Researcher: The target is a bacterial Fido domain-containing protein.

Target sequence: MRFLSLEEVIIIHDDQIERYGGSHGIRDLFLLESAIARLQTTFGGTDLYPSIFLKAAVLAHSLIKNHAFVDGNKRTGTVSMLVFLEINEYKLNISQKKLVEIILKVESGKWSLERFKKTIDINSSKIVK

Starting minibinder sequence: MSLLKAYIFALIRLVEARFNARDGDDDDDDDEDIERLAFMMIDAAESGDEESVEKYWRELESR

This is the structural model for those sequences.
Amino acid sequence: MRFLSLEEVIIIHDDQIERYGGSHGIRDLFLLESAIARLQTTFGGTDLYPSIFLKAAVLAHSLIKNHAFVDGNKRTGTVSMLVFLEINEYKLNISQKKLVEIILKVESGKWSLERFKKTIDINSSKIVK
Amino acid sequence: MSLLKAYIFALIRLVEARFNARDGDDDDDDDEDIERLAFMMIDAAESGDEESVEKYWRELESR
Repeated sequence: MRFLSLEEVIIIHDDQIERYGGSHGIRDLFLLESAIARLQTTFGGTDLYPSIFLKAAVLAHSLIKNHAFVDGNKRTGTVSMLVFLEINEYKLNISQKKLVEIILKVESGKWSLERFKKTIDINSSKIVK
Repeated sequence: MSLLKAYIFALIRLVEARFNARDGDDDDDDDEDIERLAFMMIDAAESGDEESVEKYWRELESR
């Protein structure tokens, strides 16, 4: 299983700001590091987030909700999740409009992490190289 | 650009192209070309082939 580093998430963020606008900057580096490290958290020696789809959901949820960047937290969280799925040989099969709707519900708290993860799970497929 | 930055740039373009193609926009053939170019750029970055990375980056930027 491959993970995005802090540097890689910052590169994603900077690209999204450069292409679509907003202010550059990291508001809270600890929150950013925490969001990334969370994916590999263990409890009693057991992986707290054992599936690729749960890890993808946790990554997006944490980047969106922690607000570690000055701007672009939703977009960075969304693109980081999609890149995480891609480097682990999965793609998310929903429309862009539907993805935006889901991300807004995650941000507002209307969707639980479990509901978010399930939606990613049932709509993802393995990439054949 | 650095090979790491090129790798992440190409991944971003790949995942975005997948969504544009799924939406059935008028540029579906162009999205498939972007997807192929992004995949080739990823492969070049992973191989350390800086010359190919620059070539594919320029082609992607022209679109």

Modeller: Every structure and binding change discussed here is a computed prediction, not a measurement.

Researcher: Does V15I/E50R hurt or help binding to the target?

Modeller: It is predicted to help, and this becomes the working design. The binder's Val15 lies against the target's Leu82, Val83 and Glu86; isoleucine keeps the hydrophobic partners, and its extra carbon may fit them better. Binder position 50 makes no steady contact before or after, though neither edit is tested alone.

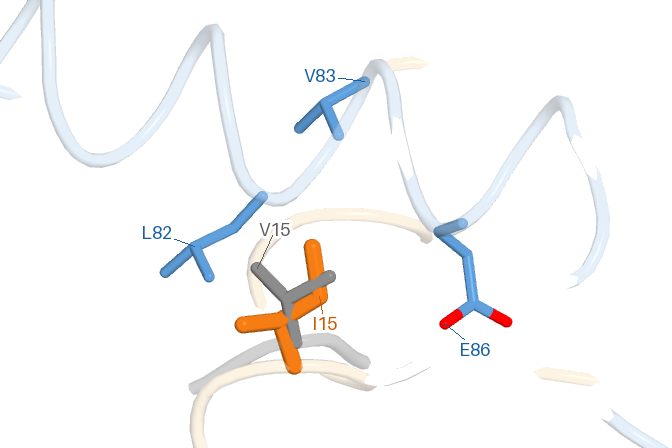
V15I beside target Leu82, Val83 and Glu86, with the old side chain gray, the new one orange and target residues blue. Dashes in these pictures mark polar contacts in a single prediction; the text follows the consensus of the predictions, so the two can differ.

Researcher: What does F9N/I15F do to affinity?

Modeller: It lowers predicted affinity sharply. Binder position 9 only grazes the target either way. Phe15 reaches target Glu86 as well as Leu82 and Val83, but binder Leu11 loses target Ile87. The ring may be too bulky to let the first helix settle.

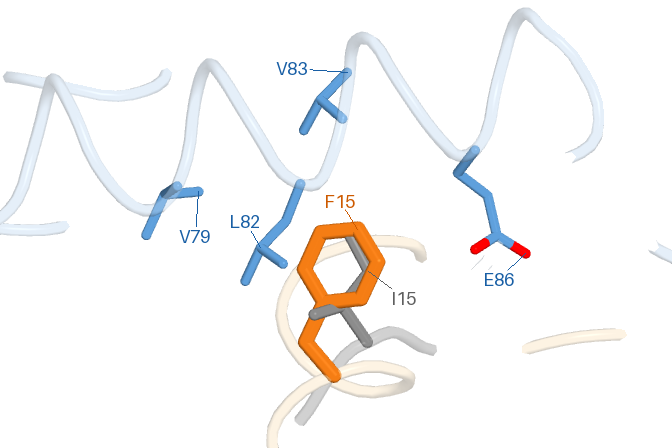
I15F among target Val79, Leu82, Val83 and Glu86.

Researcher: Would Y7L/F19E hurt how the binder sticks?

Modeller: Yes, it's predicted to hurt badly. Binder Tyr7's hydrogen bond to target Arg2 disappears. Binder Phe19 rests against target Leu82, Ser95, Gln96 and Leu99, whereas glutamate hardly reaches this patch, whose leucines are probably poor company for a charge.

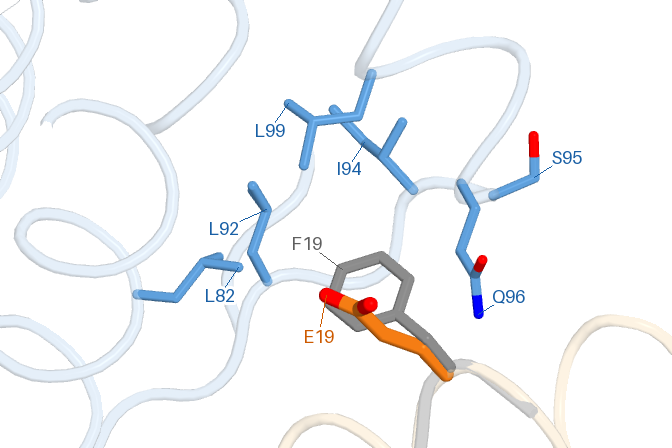
F19E with target Leu82, Ser95, Gln96 and Leu99.

Researcher: Could L14I/D23A weaken the interaction?

Modeller: Yes, it is expected to weaken it. Binder Leu14 leans on target Glu86, which isoleucine only brushes. Alanine gives up binder Asp23's contacts with target Ser95 and Gln96, including a hydrogen bond to the Gln96 backbone that a methyl group cannot make.

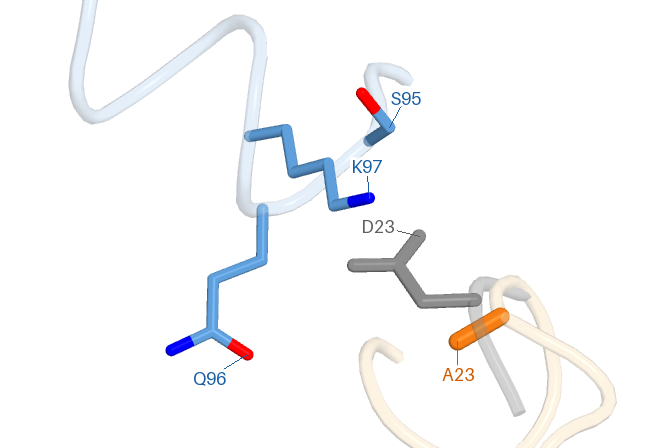
D23A near target Ser95, Gln96 and Lys97.

Researcher: Say whether I8D/I12F hurts or helps binding.

Modeller: It hurts predicted binding severely. Binder Ile8 sits against target Glu8, Ile11 and Ile12, and binder Ile12 against target Ile12, Asp15 and Val79. The variant cannot be placed reliably, so its contacts are unknown. Burying aspartate near a glutamate could be costly, as could crowding in a ring.

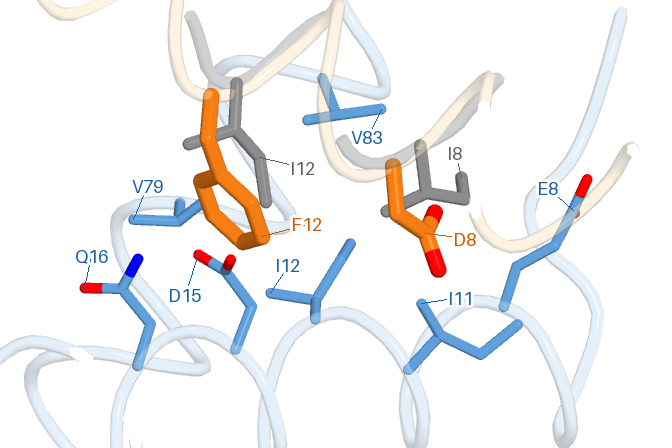
I8D/I12F laid onto the working design's pose, with target Glu8, Ile11, Ile12, Asp15 and Val79.

Researcher: How does L11F/E16V/R22F/D23R affect affinity?

Modeller: Modelled affinity falls steeply. Both new phenylalanines find target surface, but valine removes binder Glu16's salt bridge to target Arg19 and hydrogen bond to Tyr20. The hydrogen bonds from binder Arg22 and Asp23 to target Asn93 and Gln96 also go. Aromatic packing apparently fails to replace these polar pairings.

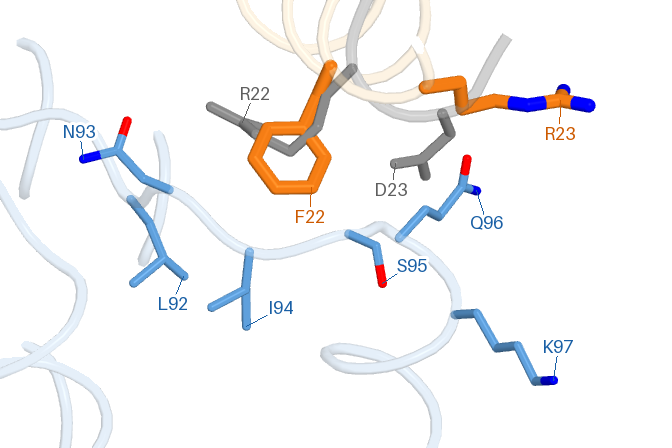
R22F/D23R alongside target Asn93, Ile94, Ser95 and Gln96.

Researcher: Would R22K/E35I hurt binding?

Modeller: No real effect is predicted, and the working design stays. Lysine at binder position 22 still touches target Asn93 but lacks arginine's hydrogen bond to it and contact with Ile94, suggesting these are dispensable. Binder position 35 stays off the interface.

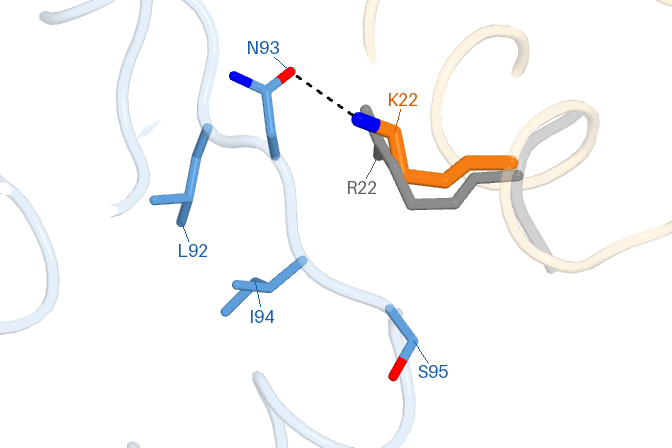
R22K beside target Leu92, Asn93, Ile94 and Ser95.

Researcher: Could L11A/R22A weaken the interaction?

Modeller: Yes, the prediction is much weaker binding. Binder Leu11 meets target Ile87, while alanine merely skims Val83, possibly leaving a hydrophobic gap. Binder Ala22 has no steady partner, and neighbouring Asp23 loses its hydrogen bond to the backbone of target Gln96.

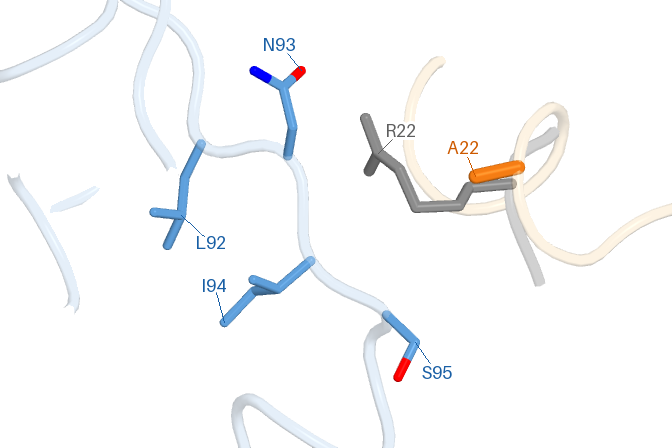
R22A with target Leu92, Asn93, Ile94 and Ser95.

Researcher: Does F9L/E46K hurt or help?

Modeller: It helps in the prediction, and both edits join the working design. Binder Phe9 scarcely touches target Asp15, whereas leucine settles against it, perhaps a better fit, although binder Leu11 loses target Ile87. Binder position 46 has no steady contact with either charge, but its contribution cannot be excluded.

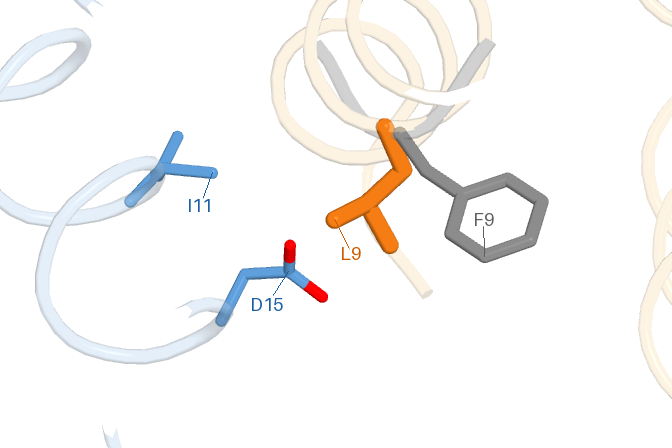
F9L next to target Ile11 and Asp15.

Researcher: What does R22S/I34E/A38I/I42V do to affinity?

Modeller: It greatly lowers computed affinity. Serine drops binder Arg22's contacts with target Asn93 and Ile94. The other edits lie in the binder's second helix, off the interface before and after. They might disturb the binder's own packing, which the target contacts cannot reveal.

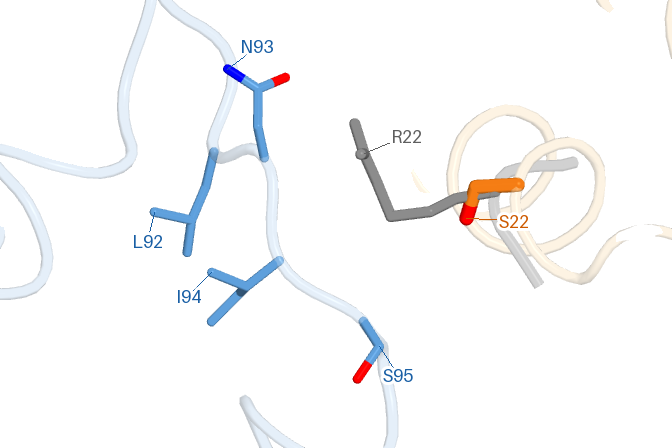
R22S near target Leu92, Asn93, Ile94 and Ser95.

Researcher: Would I15Y/E16W hurt how the binder sticks?

Modeller: Yes, it's predicted to hurt greatly, leaving no trustworthy bound arrangement. Binder Ile15 fits against target Leu82, Val83 and Glu86, while binder Glu16 pairs with target Arg19 and Tyr20. Adjacent large rings plausibly overfill this space, and tryptophan cannot supply the salt bridge.

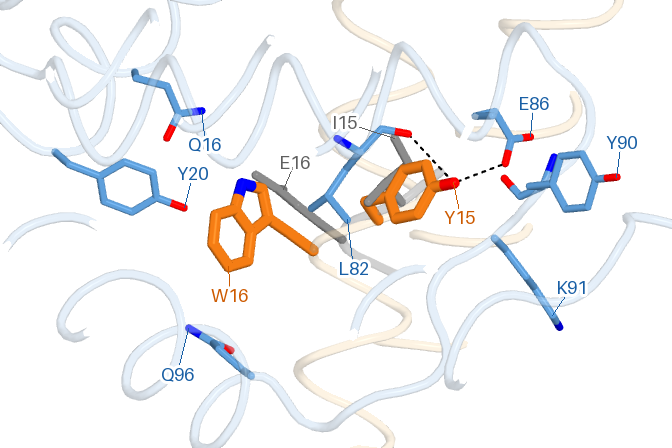
I15Y/E16W with target Gln16, Tyr20, Leu82 and Glu86.

Researcher: Could R22I/D28E weaken the interaction?

Modeller: Unlikely; predicted binding stays similar, and the edits are not kept. Isoleucine at binder position 22 only brushes target Leu92 through Ser95, while binder Phe19 gains target Ile94. Binder position 28 remains without a partner. Again, arginine's hydrogen bond to target Asn93 looks optional.

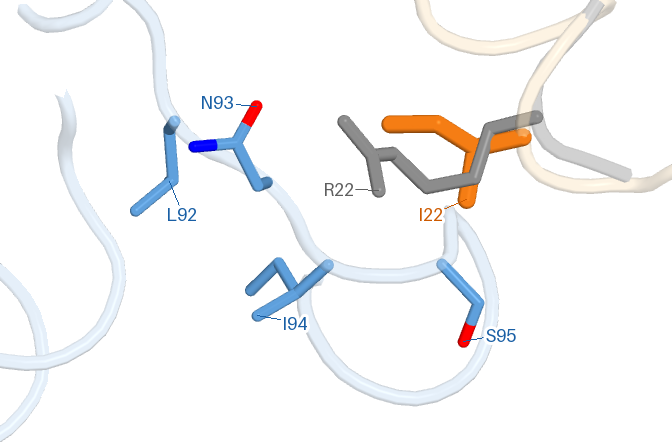
R22I alongside target Leu92, Asn93, Ile94 and Ser95.

Researcher: Say whether R18V/R22N hurts or helps binding.

Modeller: It is expected to hurt. Neither new side chain holds a target contact, so binder Arg18's salt bridge to target Glu86 is gone, and binder Glu16 also loses its hydrogen bond to target Tyr20. Since position 22 tolerates some replacements, the salt bridge is the likelier cause.

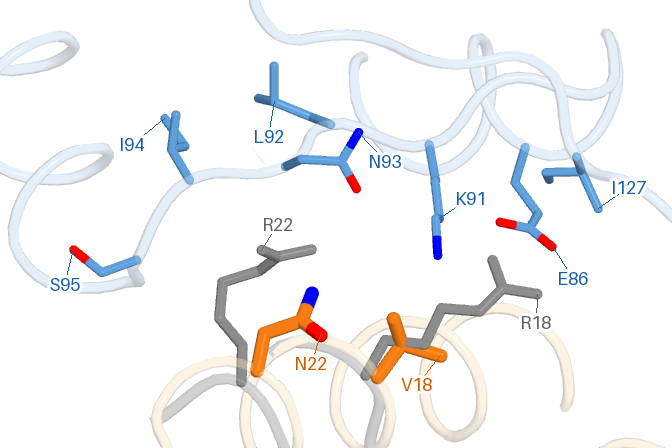
R18V/R22N with target Glu86, Lys91, Asn93 and Ile94.

Researcher: What does Y7R/R18M do to affinity?

Modeller: Predicted affinity drops a long way. Binder Tyr7's hydrogen bond to target Arg2 gives way to neighbouring positive charges, and neutral methionine cannot keep Arg18's salt bridge to target Glu86. A new bridge from binder Arg13 to target Asp15 apparently does not compensate.

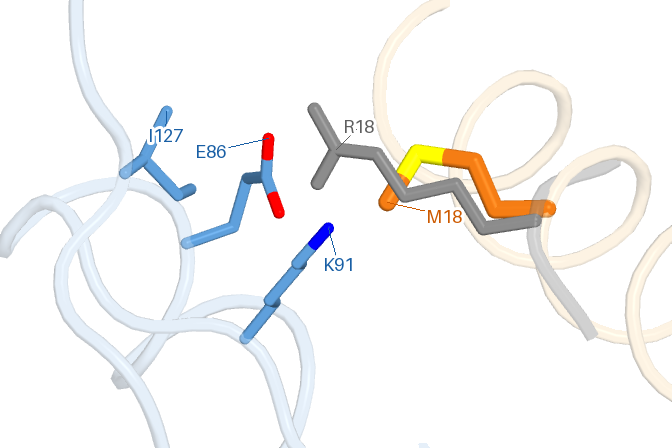
R18M near target Glu86, Lys91 and Ile127.

Researcher: Would L4V/I8L/R22S/E61A hurt binding?

Modeller: Yes, it's predicted to hurt. Binder position 4 loses target Glu7 and Ile11, and position 8 loses target Ile12, hinting that isoleucine's branching matters there. Binder Ser22 and Ala61 have no steady partners, and binder Tyr7's hydrogen bond to target Arg2 disappears. No single edit can be blamed.

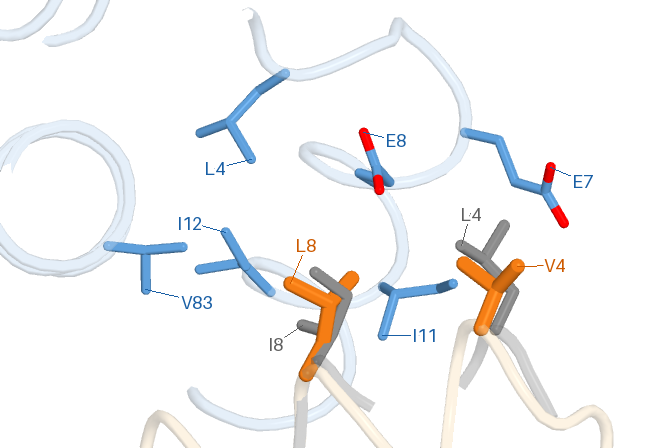
L4V/I8L beside target Glu7, Glu8, Ile11 and Ile12.

Researcher: Could L4T/D31N weaken the interaction?

Modeller: Unlikely; it is predicted to strengthen it, and both edits enter the working design. Binder Thr4 keeps leucine's contacts with target Glu7 and Glu8 while releasing Ile11. A small polar residue may suit that acidic edge. D31N removes a negative charge off the interface and may also contribute.

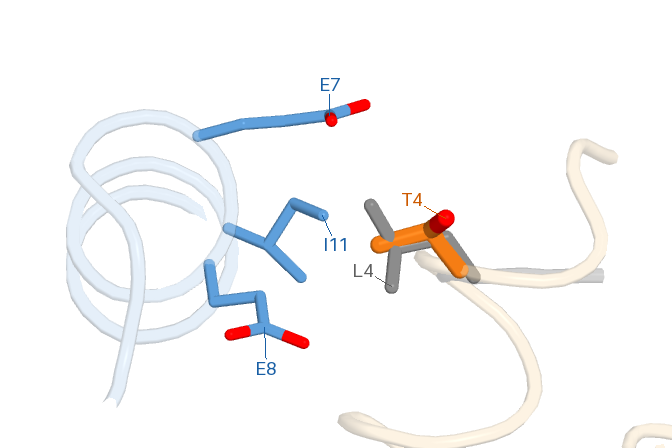
L4T with target Glu7, Glu8 and Ile11.

Researcher: Does I15V/E16I/R18L/F19L hurt or help?

Modeller: It hurts modelled binding heavily. Hydrophobic residues at binder positions 16 and 18 erase the salt bridges to target Arg19 and Glu86. Binder Leu19 keeps target Gln96 and Leu99 but misses Leu82 and Ser95, which phenylalanine reaches. Binder Val15 still meets target Leu82 and Val83.

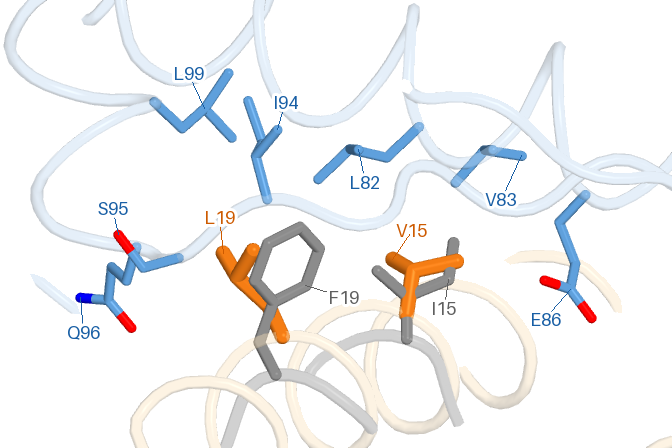
I15V/F19L among target Leu82, Val83, Glu86, Gln96 and Leu99.

Researcher: What does K5I/I8V/L14H/I15F do to affinity?

Modeller: Expected affinity is far lower, with no dependable placement of the binder. In the working design, binder Lys5 and Ile8 share target Ile11, Leu14 grazes target Glu86, and Ile15 covers target Leu82 and Val83. Shrinking position 8 while enlarging 15 may spoil the helix's fit.

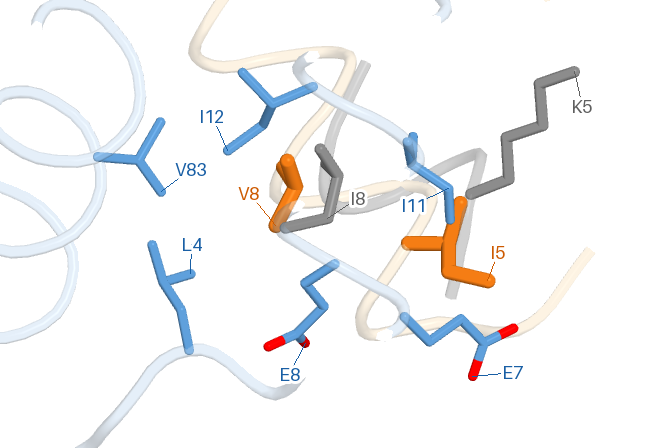
K5I/I8V near target Glu7, Glu8, Ile11 and Ile12.

Researcher: Would D25N/D26G/F39E/W57N hurt how the binder sticks?

Modeller: No, it's predicted to help, and the working design takes all these edits. Binder loop positions 25 and 26 and third-helix position 57 stay off the interface. Binder Phe39 has no steady contact by this point, and glutamate there just grazes the oppositely charged target Lys129. Binder Leu11 regains target Ile87, but these small shifts do not clearly explain the gain.

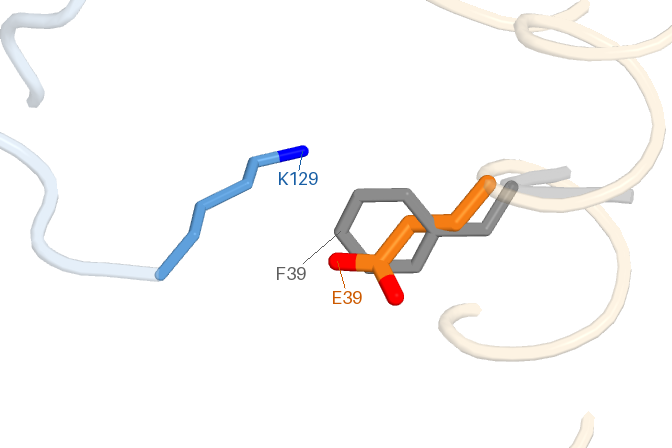
F39E beside target Lys129.

Researcher: Which design comes out best overall?

Modeller: The one combining V15I/E50R, F9L/E46K, L4T/D31N and D25N/D26G/F39E/W57N. It is predicted to bind far better than the start, with a confidently modelled interface.

Final sequence: MSLTKAYILALIRLIEARFNARDGNGDDDDNEDIERLAEMMIDAAKSGDRESVEKYNRELESR

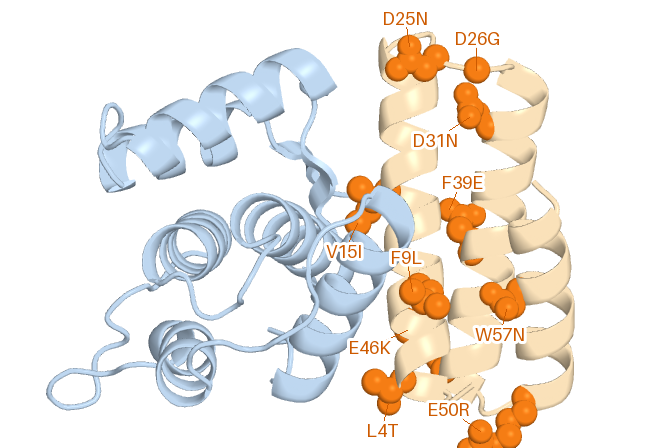
The final complex, with the target pale blue, the binder pale orange and side chains that differ from the start as orange spheres.

Researcher: What does this target want from a binder?

Modeller: The predictions favor an interface carried by the binder's first helix, with hydrophobic side chains of the right size. Binder Ile8 and Ile12 cover the surface around target Ile11, Ile12 and Val79. Binder Leu11 and Ile15 meet target Ile87, Leu82 and Val83, and binder Phe19 spans target Leu82 and Leu99.

Around that core they favor matched polar partners: binder Glu16 for target Arg19 and Tyr20, binder Arg18 for target Glu86, binder Tyr7 for target Arg2, and binder Asp23 for the backbone of target Gln96. At the binder's edges, threonine at 4 and leucine at 9 accompany gains, and position 22 accepts lysine or isoleucine.

They disfavor aromatic rings at binder position 15, acids at 8 or 19, alanine at 11, a positive charge at 7, and trading the salt bridges for hydrophobic residues. Because the edits always come in combinations, each preference is an inference.